The target was the bacterial Coenzyme Q-binding protein COQ10 START domain-containing protein.

Target sequence: MHVETALEVAALPHTVYDAVAAVERWPSFLPHYRYVRQNADGSFAMAARRGWIPVRWAARVEGDPSLPALRFRHTAGWTRGMEVCWRFEPSCGGTQVTIVHDLDTRTQPLAGEWFARRVVGEFFVEAIARRTLHYVKELLEGRRRSTSP

Starting minibinder sequence: EKIEVYFKDGKVIELDKVLDDPKFSIYLNPEKGLLVGLDPDGNIVEVPKQDPEVAKKLYKIFKEGEDDEDLLNLPLSGVEIPVEDVKYYRRIQ

In silico complex, binder last:
């Protein structure tokens, strides 16, 4: 399974990276996230919602502020073994933010590639990622200005 | 909404719609552990079979929104029933 979700954000690449790198803060600006908590082993317990359907997973998180890039590896849940990469590339309008999800379905207990692609990939993964990028864009393009009345 | 699936071996299985999306729909019979995936044109594209206990949990998750802590450990292993084993299906209420 390979899913790419992308959106342009009117902010510099490091600005976007800095906004999302502290994953424990995600529920404060991503309404579809219920919680992100660090586990004792350093991984994060993460929970979101697709419509009214709750989902949970655990992930290890690694940021590289020099690129910048932000990476996840899912360590528990339906998507265990999934690799996630956020890329932050300069663009004319600011930053093209791309989230890449990769999961080898041959190593996961899914009935078939169609089910993995449509249900896991499109119904859950892509929908959650698209909402995440939408709210990151809203956060950074709607940031309060000092000239506000 | 439900479908009745008629198999070439004479079996008839009724399934409830549990997921609906512009690109696909999923029907599920939790007691039989059977799933059917339809494309937007109404063609059967996949017929997964799961352990009935797994299928019952999937039904509660998709249809009822159950937030079960065991979800993280749900073994979504199953077998593909060949689509050609289906003779036809019909939509029912």

All structures and binding effects described here were computed, and experiments would be needed to confirm them.

The first mutant changed binder leucine 19 to tryptophan, at a site in strand 2 that rested against the target's Phe123. The calculation strongly disfavored it relative to the parent, meaning the best design so far, which here was the starting sequence. No reliable bound arrangement emerged. The large indole ring probably did not fit a space that had suited leucine.

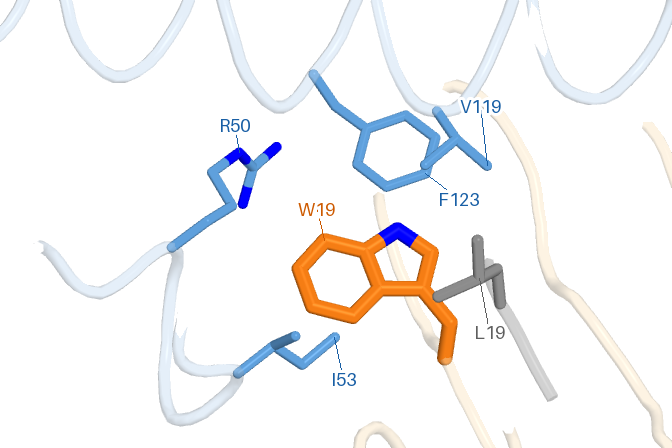
Binder leucine 19 to tryptophan, with the old side chain gray, the new one orange, and target Arg50, Ile53, Val119 and Phe123 blue. Throughout, dashed lines are the polar contacts of just the one model drawn; the text counts only contacts that most of the models share.

The next mutant combined phenylalanine 24 to glutamine, in binder strand 3, with leucine 58 to methionine, in helix 1. Phe24 had lain against target Trp114, Arg118, Val119 and Phe123, and Leu58 against target Trp78. The pair came out behind in the prediction, and the binder could not be placed with confidence. Losing an aromatic ring from a largely hydrophobic patch was a plausible cause, although the two effects could not be separated.

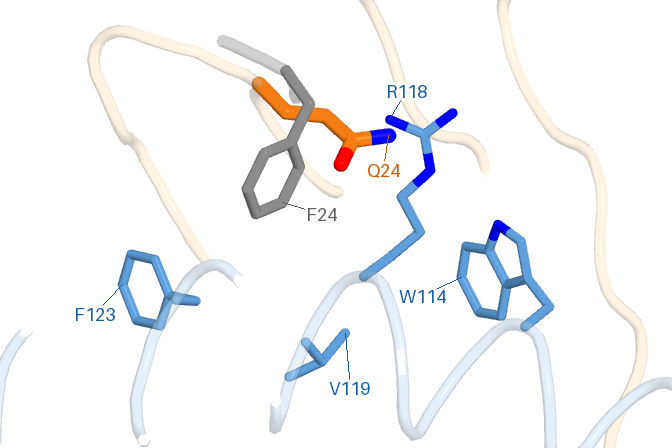
Binder phenylalanine 24 to glutamine, with target Trp114, Arg118, Val119 and Phe123.

In binder helix 1, isoleucine 61 to methionine replaced a residue that only grazed target Trp52 and Ile53. This substitution was computed to be favorable, and the mutant became the parent. Met61 packed against target Trp78, suggesting that its longer, unbranched chain reached a ring that isoleucine could not. Elsewhere, binder Glu46 gained hydrogen bonds to the backbone of target Glu113 and Trp114, and binder Gly78 formed a backbone hydrogen bond with target Pro109.

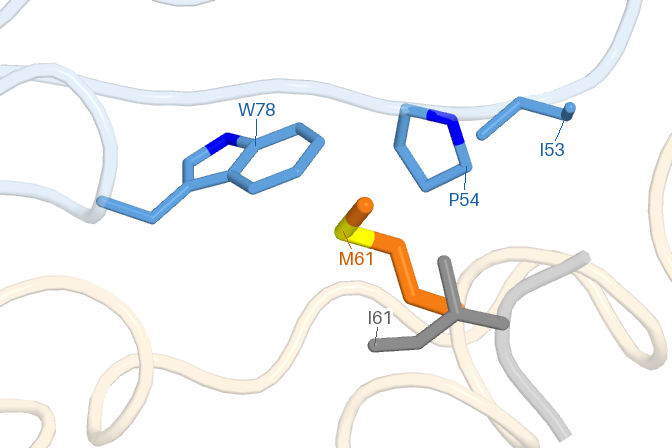
Binder isoleucine 61 to methionine, with target Ile53, Pro54 and Trp78.

Leucine 76 to isoleucine altered a binder loop residue that touched target Pro109. The calculation showed no real preference, so the parent was kept. Ile76 still met Pro109 and also reached target Thr107. The loop apparently accepted either branching pattern, with no benefit from the added contact.

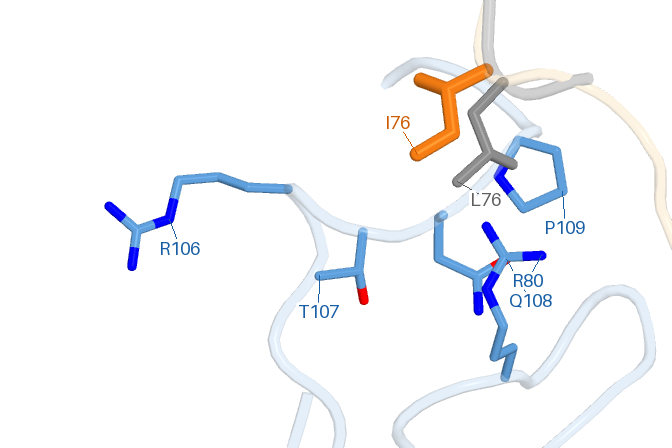
Binder leucine 76 to isoleucine, near target Arg80, Thr107 and Pro109.

Methionine 61 to leucine returned to the helix 1 residue that now leaned on target Trp78. It was disfavored by the calculation, and Met61 stayed. Leu61 touched target Ile53, Pro54 and Trp78, and nearby binder residues also gained contacts. However, binder Leu72 lost its packing against target Trp57, and the backbone hydrogen bonds to target Gly77 and Pro109 disappeared. Flexible methionine may have fitted here more easily than either branched residue.

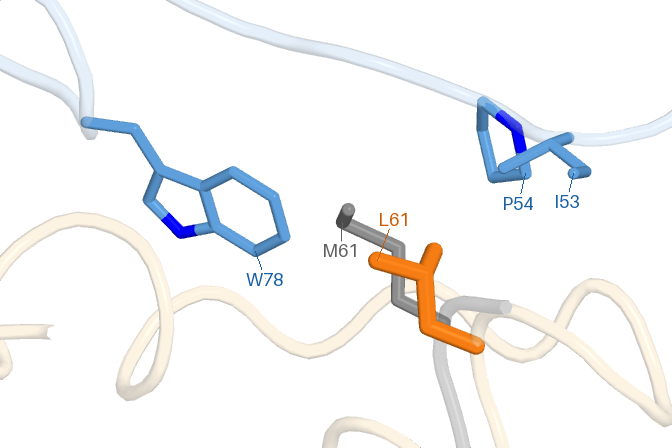
Binder methionine 61 to leucine, with target Ile53, Pro54 and Trp78.

Proline 48 to glutamine changed a residue in binder strand 5 that had only brushed target Ala111. The mutant came out ahead in the prediction and was carried forward. Gln48 donated a hydrogen bond to the Ala111 backbone, which proline cannot do, and this may have helped. Other contacts shifted too: binder Asp21 gained a salt bridge to target Arg50 and binder Leu71 engaged target Trp78, while binder Glu46 lost its recently acquired hydrogen bonds.

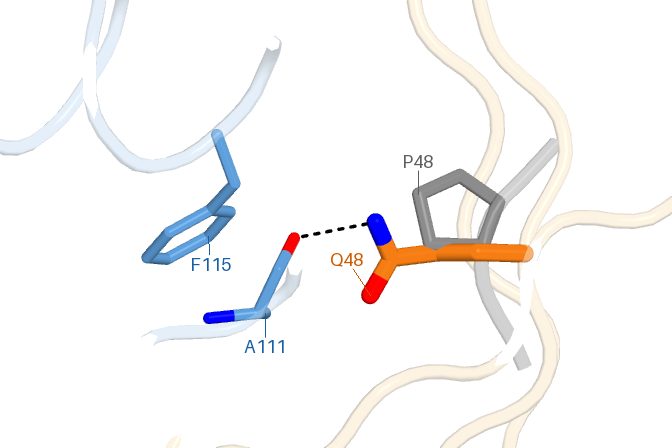
Binder proline 48 to glutamine, near target Ala111 and Phe115, with the old binder laid onto the new pose.

Phenylalanine 62 to methionine removed a ring in binder helix 1 that sat among target Ile53, Trp78 and Phe124. The prediction was essentially unchanged, and Phe62 was retained. Met62 lacked that packing but made a hydrogen bond through its backbone to target Trp52, which perhaps offset the loss.

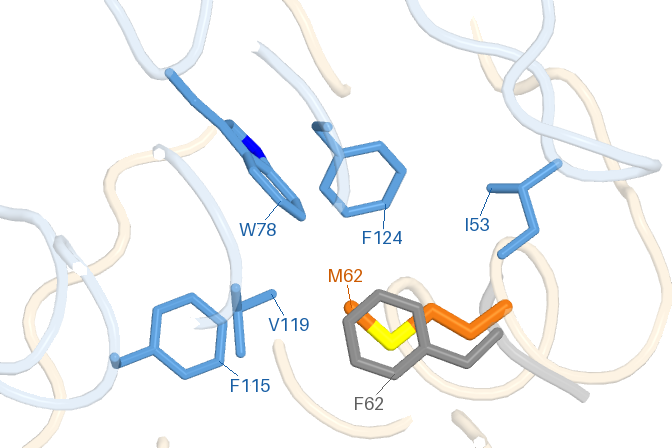
Binder phenylalanine 62 to methionine, with target Ile53, Trp78, Phe115, Val119 and Phe124.

Leucine 19 to methionine revisited the strand 2 contact with target Phe123. The substitution was computed to be unfavorable and was dropped. Met19 kept that contact and added target Val119, so lost packing did not explain the result. Since tryptophan had also fallen behind, the site seemed to prefer the compact, branched shape of leucine.

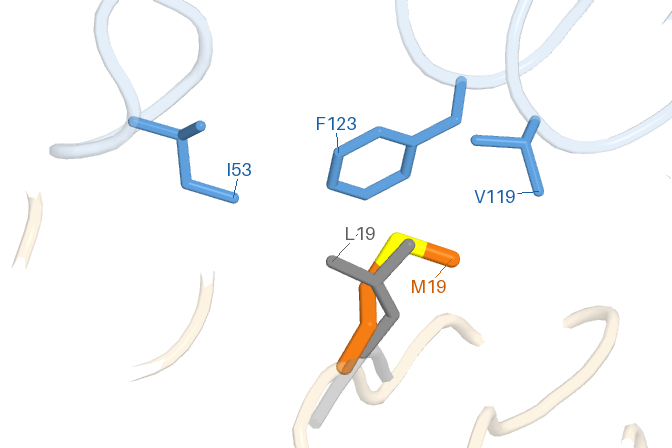
Binder leucine 19 to methionine, with target Ile53, Val119 and Phe123.

A double mutant joined glycine 37 to valine, in binder strand 4, with glutamate 46 to methionine, in strand 5. Gly37 had scarcely reached target Trp114, whereas Glu46 lay against it. The calculation disfavored the combination. Both new side chains met Trp114, and Met46 also touched target Phe115, but binder Ile26 lost its hold on Trp114 and the salt bridge to target Arg50 disappeared. Added bulk around the tryptophan may have displaced existing packing.

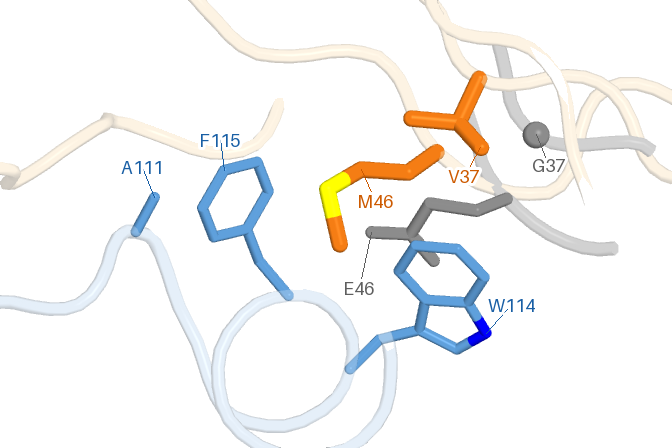
Binder glutamate 46 to methionine and glycine 37 to valine, with target Ala111, Trp114 and Phe115.

Phenylalanine 24 to glutamate was then paired with glutamate 46 to tyrosine. Both original binder residues touched target Trp114, and Phe24 also covered target Arg118, Val119 and Phe123. This mutant came out far behind in the prediction, with no dependable model of the complex. Burying a carboxylate against nonpolar groups is costly, so Glu24 was a likely contributor, in keeping with the earlier Gln24 mutant. A role for Tyr46 could not be excluded.

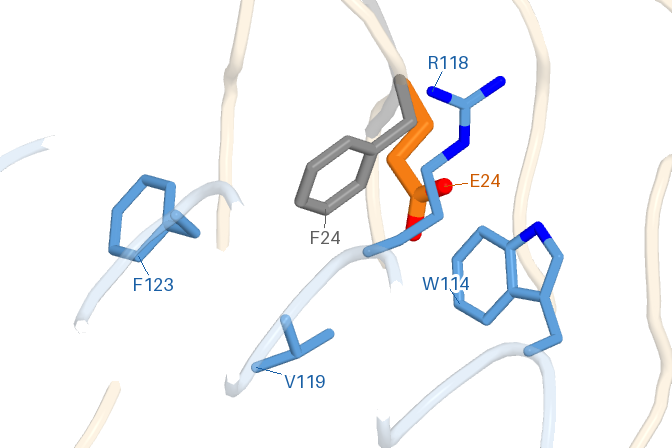
Binder phenylalanine 24 to glutamate, laid onto the parent's pose, with target Trp114, Arg118, Val119 and Phe123.

Another mutant carried leucine 58 to phenylalanine and proline 75 to tyrosine. Binder Leu58 contacted target Trp78, while Pro75, in a binder loop, had no consistent partner. The pair was computed to be highly unfavorable and gave no trustworthy pose. One or both rings might have crowded the interface or disturbed the binder's fold, but there were no contacts by which to judge.

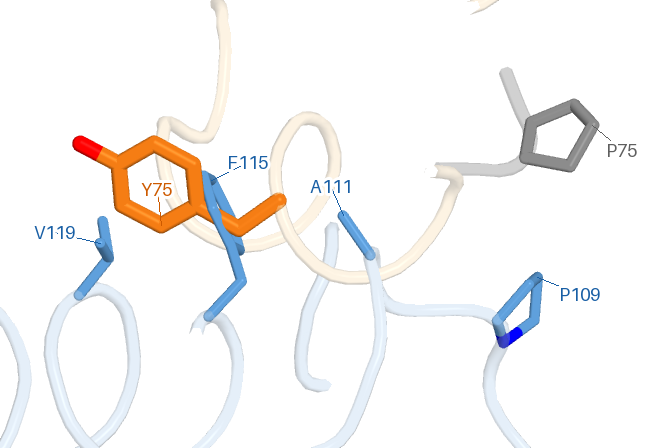
Binder proline 75 to tyrosine, laid onto the parent's pose, with target Pro109, Ala111, Phe115 and Val119.

Within binder strand 5, glutamate 46 to phenylalanine accompanied glutamine 48 to leucine. Glu46 had rested on target Trp114, and Gln48 had bonded to the backbone of target Ala111. The mutant was disfavored by the calculation. Phe46 and Leu48 packed against those respective partners and both reached target Phe115, but the hydrogen bond was gone. Binder Phe24 and Ile26 also lost contact with target Arg118 and Trp114, respectively. The extra hydrophobic surface apparently did not repay these losses.

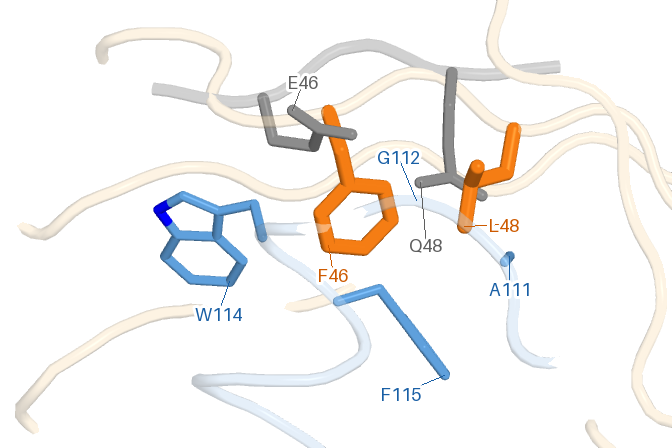
Binder glutamine 48 to leucine and glutamate 46 to phenylalanine, with target Ala111, Gly112, Trp114 and Phe115.

Glutamate 46 to methionine appeared again, now with glutamate 69 to glutamine in binder helix 2. In the parent, Glu46 touched target Trp114 and Glu69 formed a salt bridge with target Arg56. The mutant came out level in the prediction and was not adopted. Met46 stayed on Trp114, and Gln69 lay against Arg56 without the charge pairing. Neither charge seemed essential, though opposing effects could have cancelled.

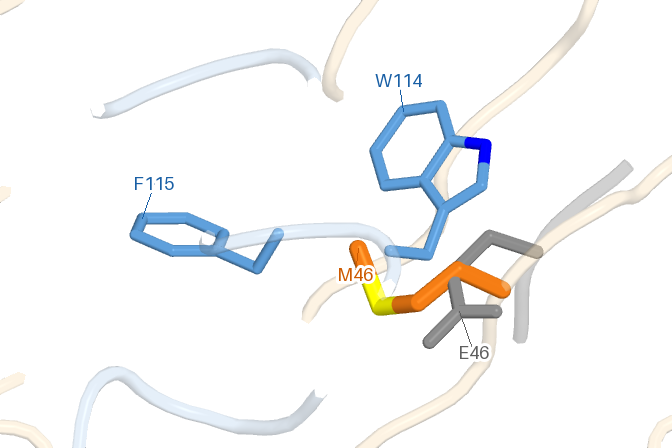
Binder glutamate 46 to methionine, with target Trp114 and Phe115.

Leucine 58 to isoleucine was combined with proline 75 to aspartate, again changing the helix 1 contact with target Trp78 and the binder loop residue that lacked a partner. The calculation favored this mutant, and both substitutions entered the parent. Ile58 only skimmed Trp78 and Asp75 made no lasting contact, so direct interactions did not explain the gain. Binder Leu72 regained its packing against target Trp57 and its backbone hydrogen bond with target Gly77, while binder Leu71 left Trp78. This stretch may have settled differently, but neither substitution could be credited alone.

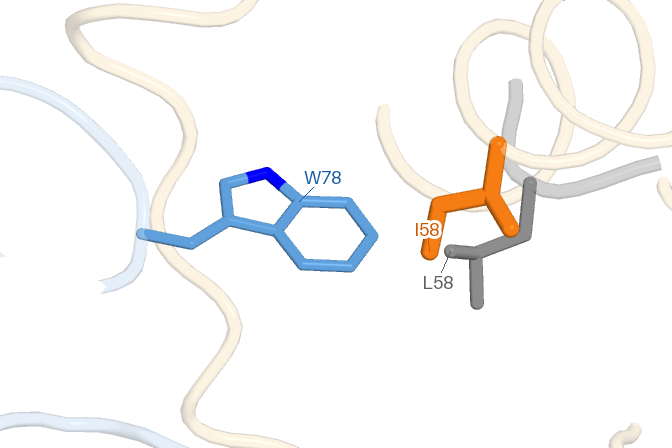
Binder leucine 58 to isoleucine, beside target Trp78.

Serine 77 to asparagine changed a binder loop residue lying against target Pro109. The effect was computed to be about neutral, and Ser77 remained. Asn77 had no stable partner, but binder Asp75 gained a salt bridge with target Arg80, possibly trading one modest interaction for another.

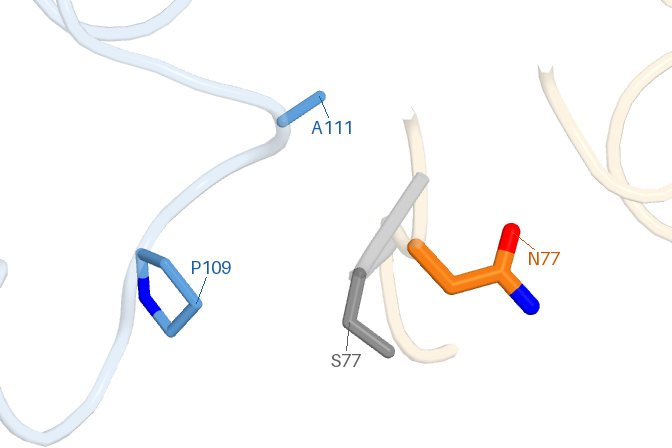
Binder serine 77 to asparagine, with target Pro109 and Ala111.

Glutamine 48 to lysine replaced a strand 5 residue that, in the current parent, made only glancing contact with target Ala111 and Phe115. It was strongly disfavored by the calculation. Lys48 packed against Ala111 and hydrogen-bonded to its backbone, so the contacts gave no explanation, and that bond alone could not account for the preference for glutamine. A positive charge may have been poorly suited to a target site bearing several arginines.

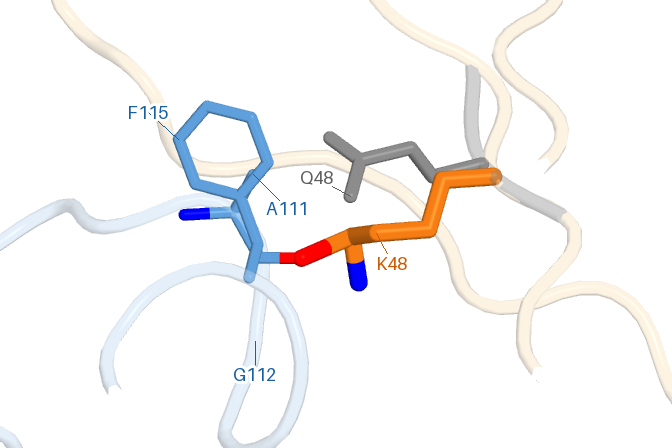
Binder glutamine 48 to lysine, with target Ala111, Gly112 and Phe115.

Leucine 74 to glutamine put an amide at a binder loop position that packed against target Trp78. In the prediction, this mutant came out far behind the parent. Gln74 hardly reached the ring, and binder Leu72 lost its contacts with target Trp57 and Gly77. New packing nearby, including binder Leu71 against Trp78, did not compensate. Leu74 probably both covered the indole and held the neighboring backbone in place.

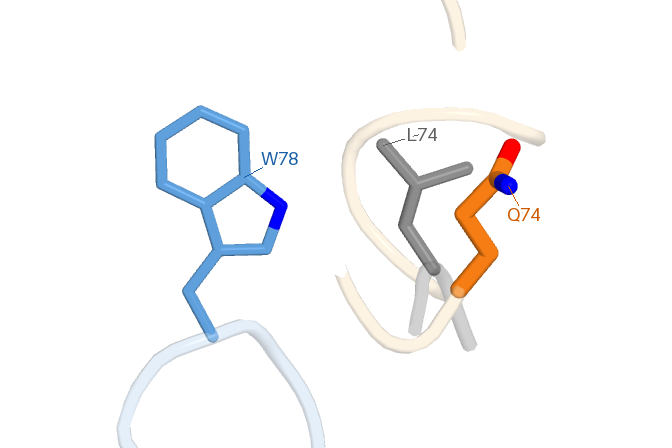
Binder leucine 74 to glutamine, beside target Trp78.

In binder strand 2, aspartate 20 to lysine was paired with aspartate 21 to threonine. Asp20 had lightly touched target Phe123, and Asp21 had packed against it. The combination was computed to be very unfavorable and was discarded. Thr21 preserved the packing, while Lys20 had no persistent contact. These small changes did not explain so large an effect, although the shift toward positive charge near target Arg50 may have contributed.

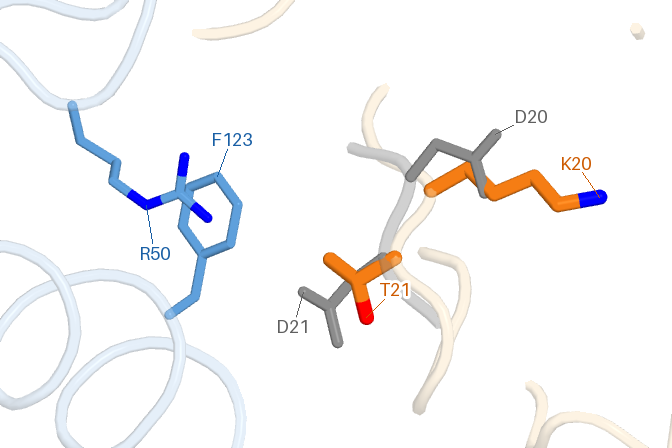
Binder aspartate 21 to threonine and aspartate 20 to lysine, with target Arg50 and Phe123.

The best design overall carried proline 48 to glutamine, leucine 58 to isoleucine, isoleucine 61 to methionine and proline 75 to aspartate. It came out far ahead of the starting design in the prediction, and its interface was modelled with confidence.

Final sequence: EKIEVYFKDGKVIELDKVLDDPKFSIYLNPEKGLLVGLDPDGNIVEVQKQDPEVAKKIYKMFKEGEDDEDLLNLDLSGVEIPVEDVKYYRRIQ

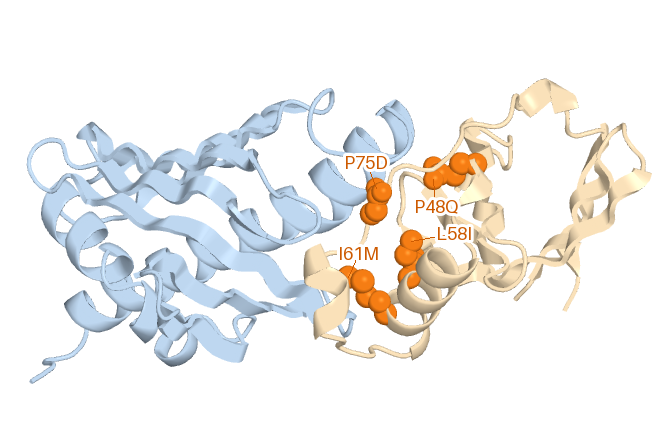
The whole final complex, with the target pale blue, the binder pale orange and the side chains that differ from the start as orange spheres.

Taken together, the predictions favored a binder that covered two aromatic regions of the target with well-fitted nonpolar side chains. Along the target helix bearing Trp114, Val119 and Phe123, they favored leucine at binder position 19 and retention of the Phe24 ring, supported by binder Ile26 and Val45. Around target Trp78, they favored flexible methionine at binder position 61 and hydrophobic leucine at 74, with binder Leu72 lying against target Trp57 and bonded through its backbone to target Gly77. Binder positions 62 and 76 each tolerated another hydrophobic residue, while Ile58 and Asp75 were supported only as a pair.

Among the polar positions, the predictions favored neutral glutamine at binder position 48 over proline or lysine, and favored keeping the aspartate pair at 20 and 21. Binder Asp67 formed salt bridges with target Arg34 and Arg56 but was never varied, and the charges at binder positions 46 and 69 could be removed together with little effect. The changes to avoid, by these calculations, were polar residues at the main hydrophobic contacts, added positive charge at position 48 or around 20 and 21, and extra bulk at 19 and possibly at 37 and 58. Additional contacts alone were a poor guide to predicted binding, especially when they came at the expense of existing ones.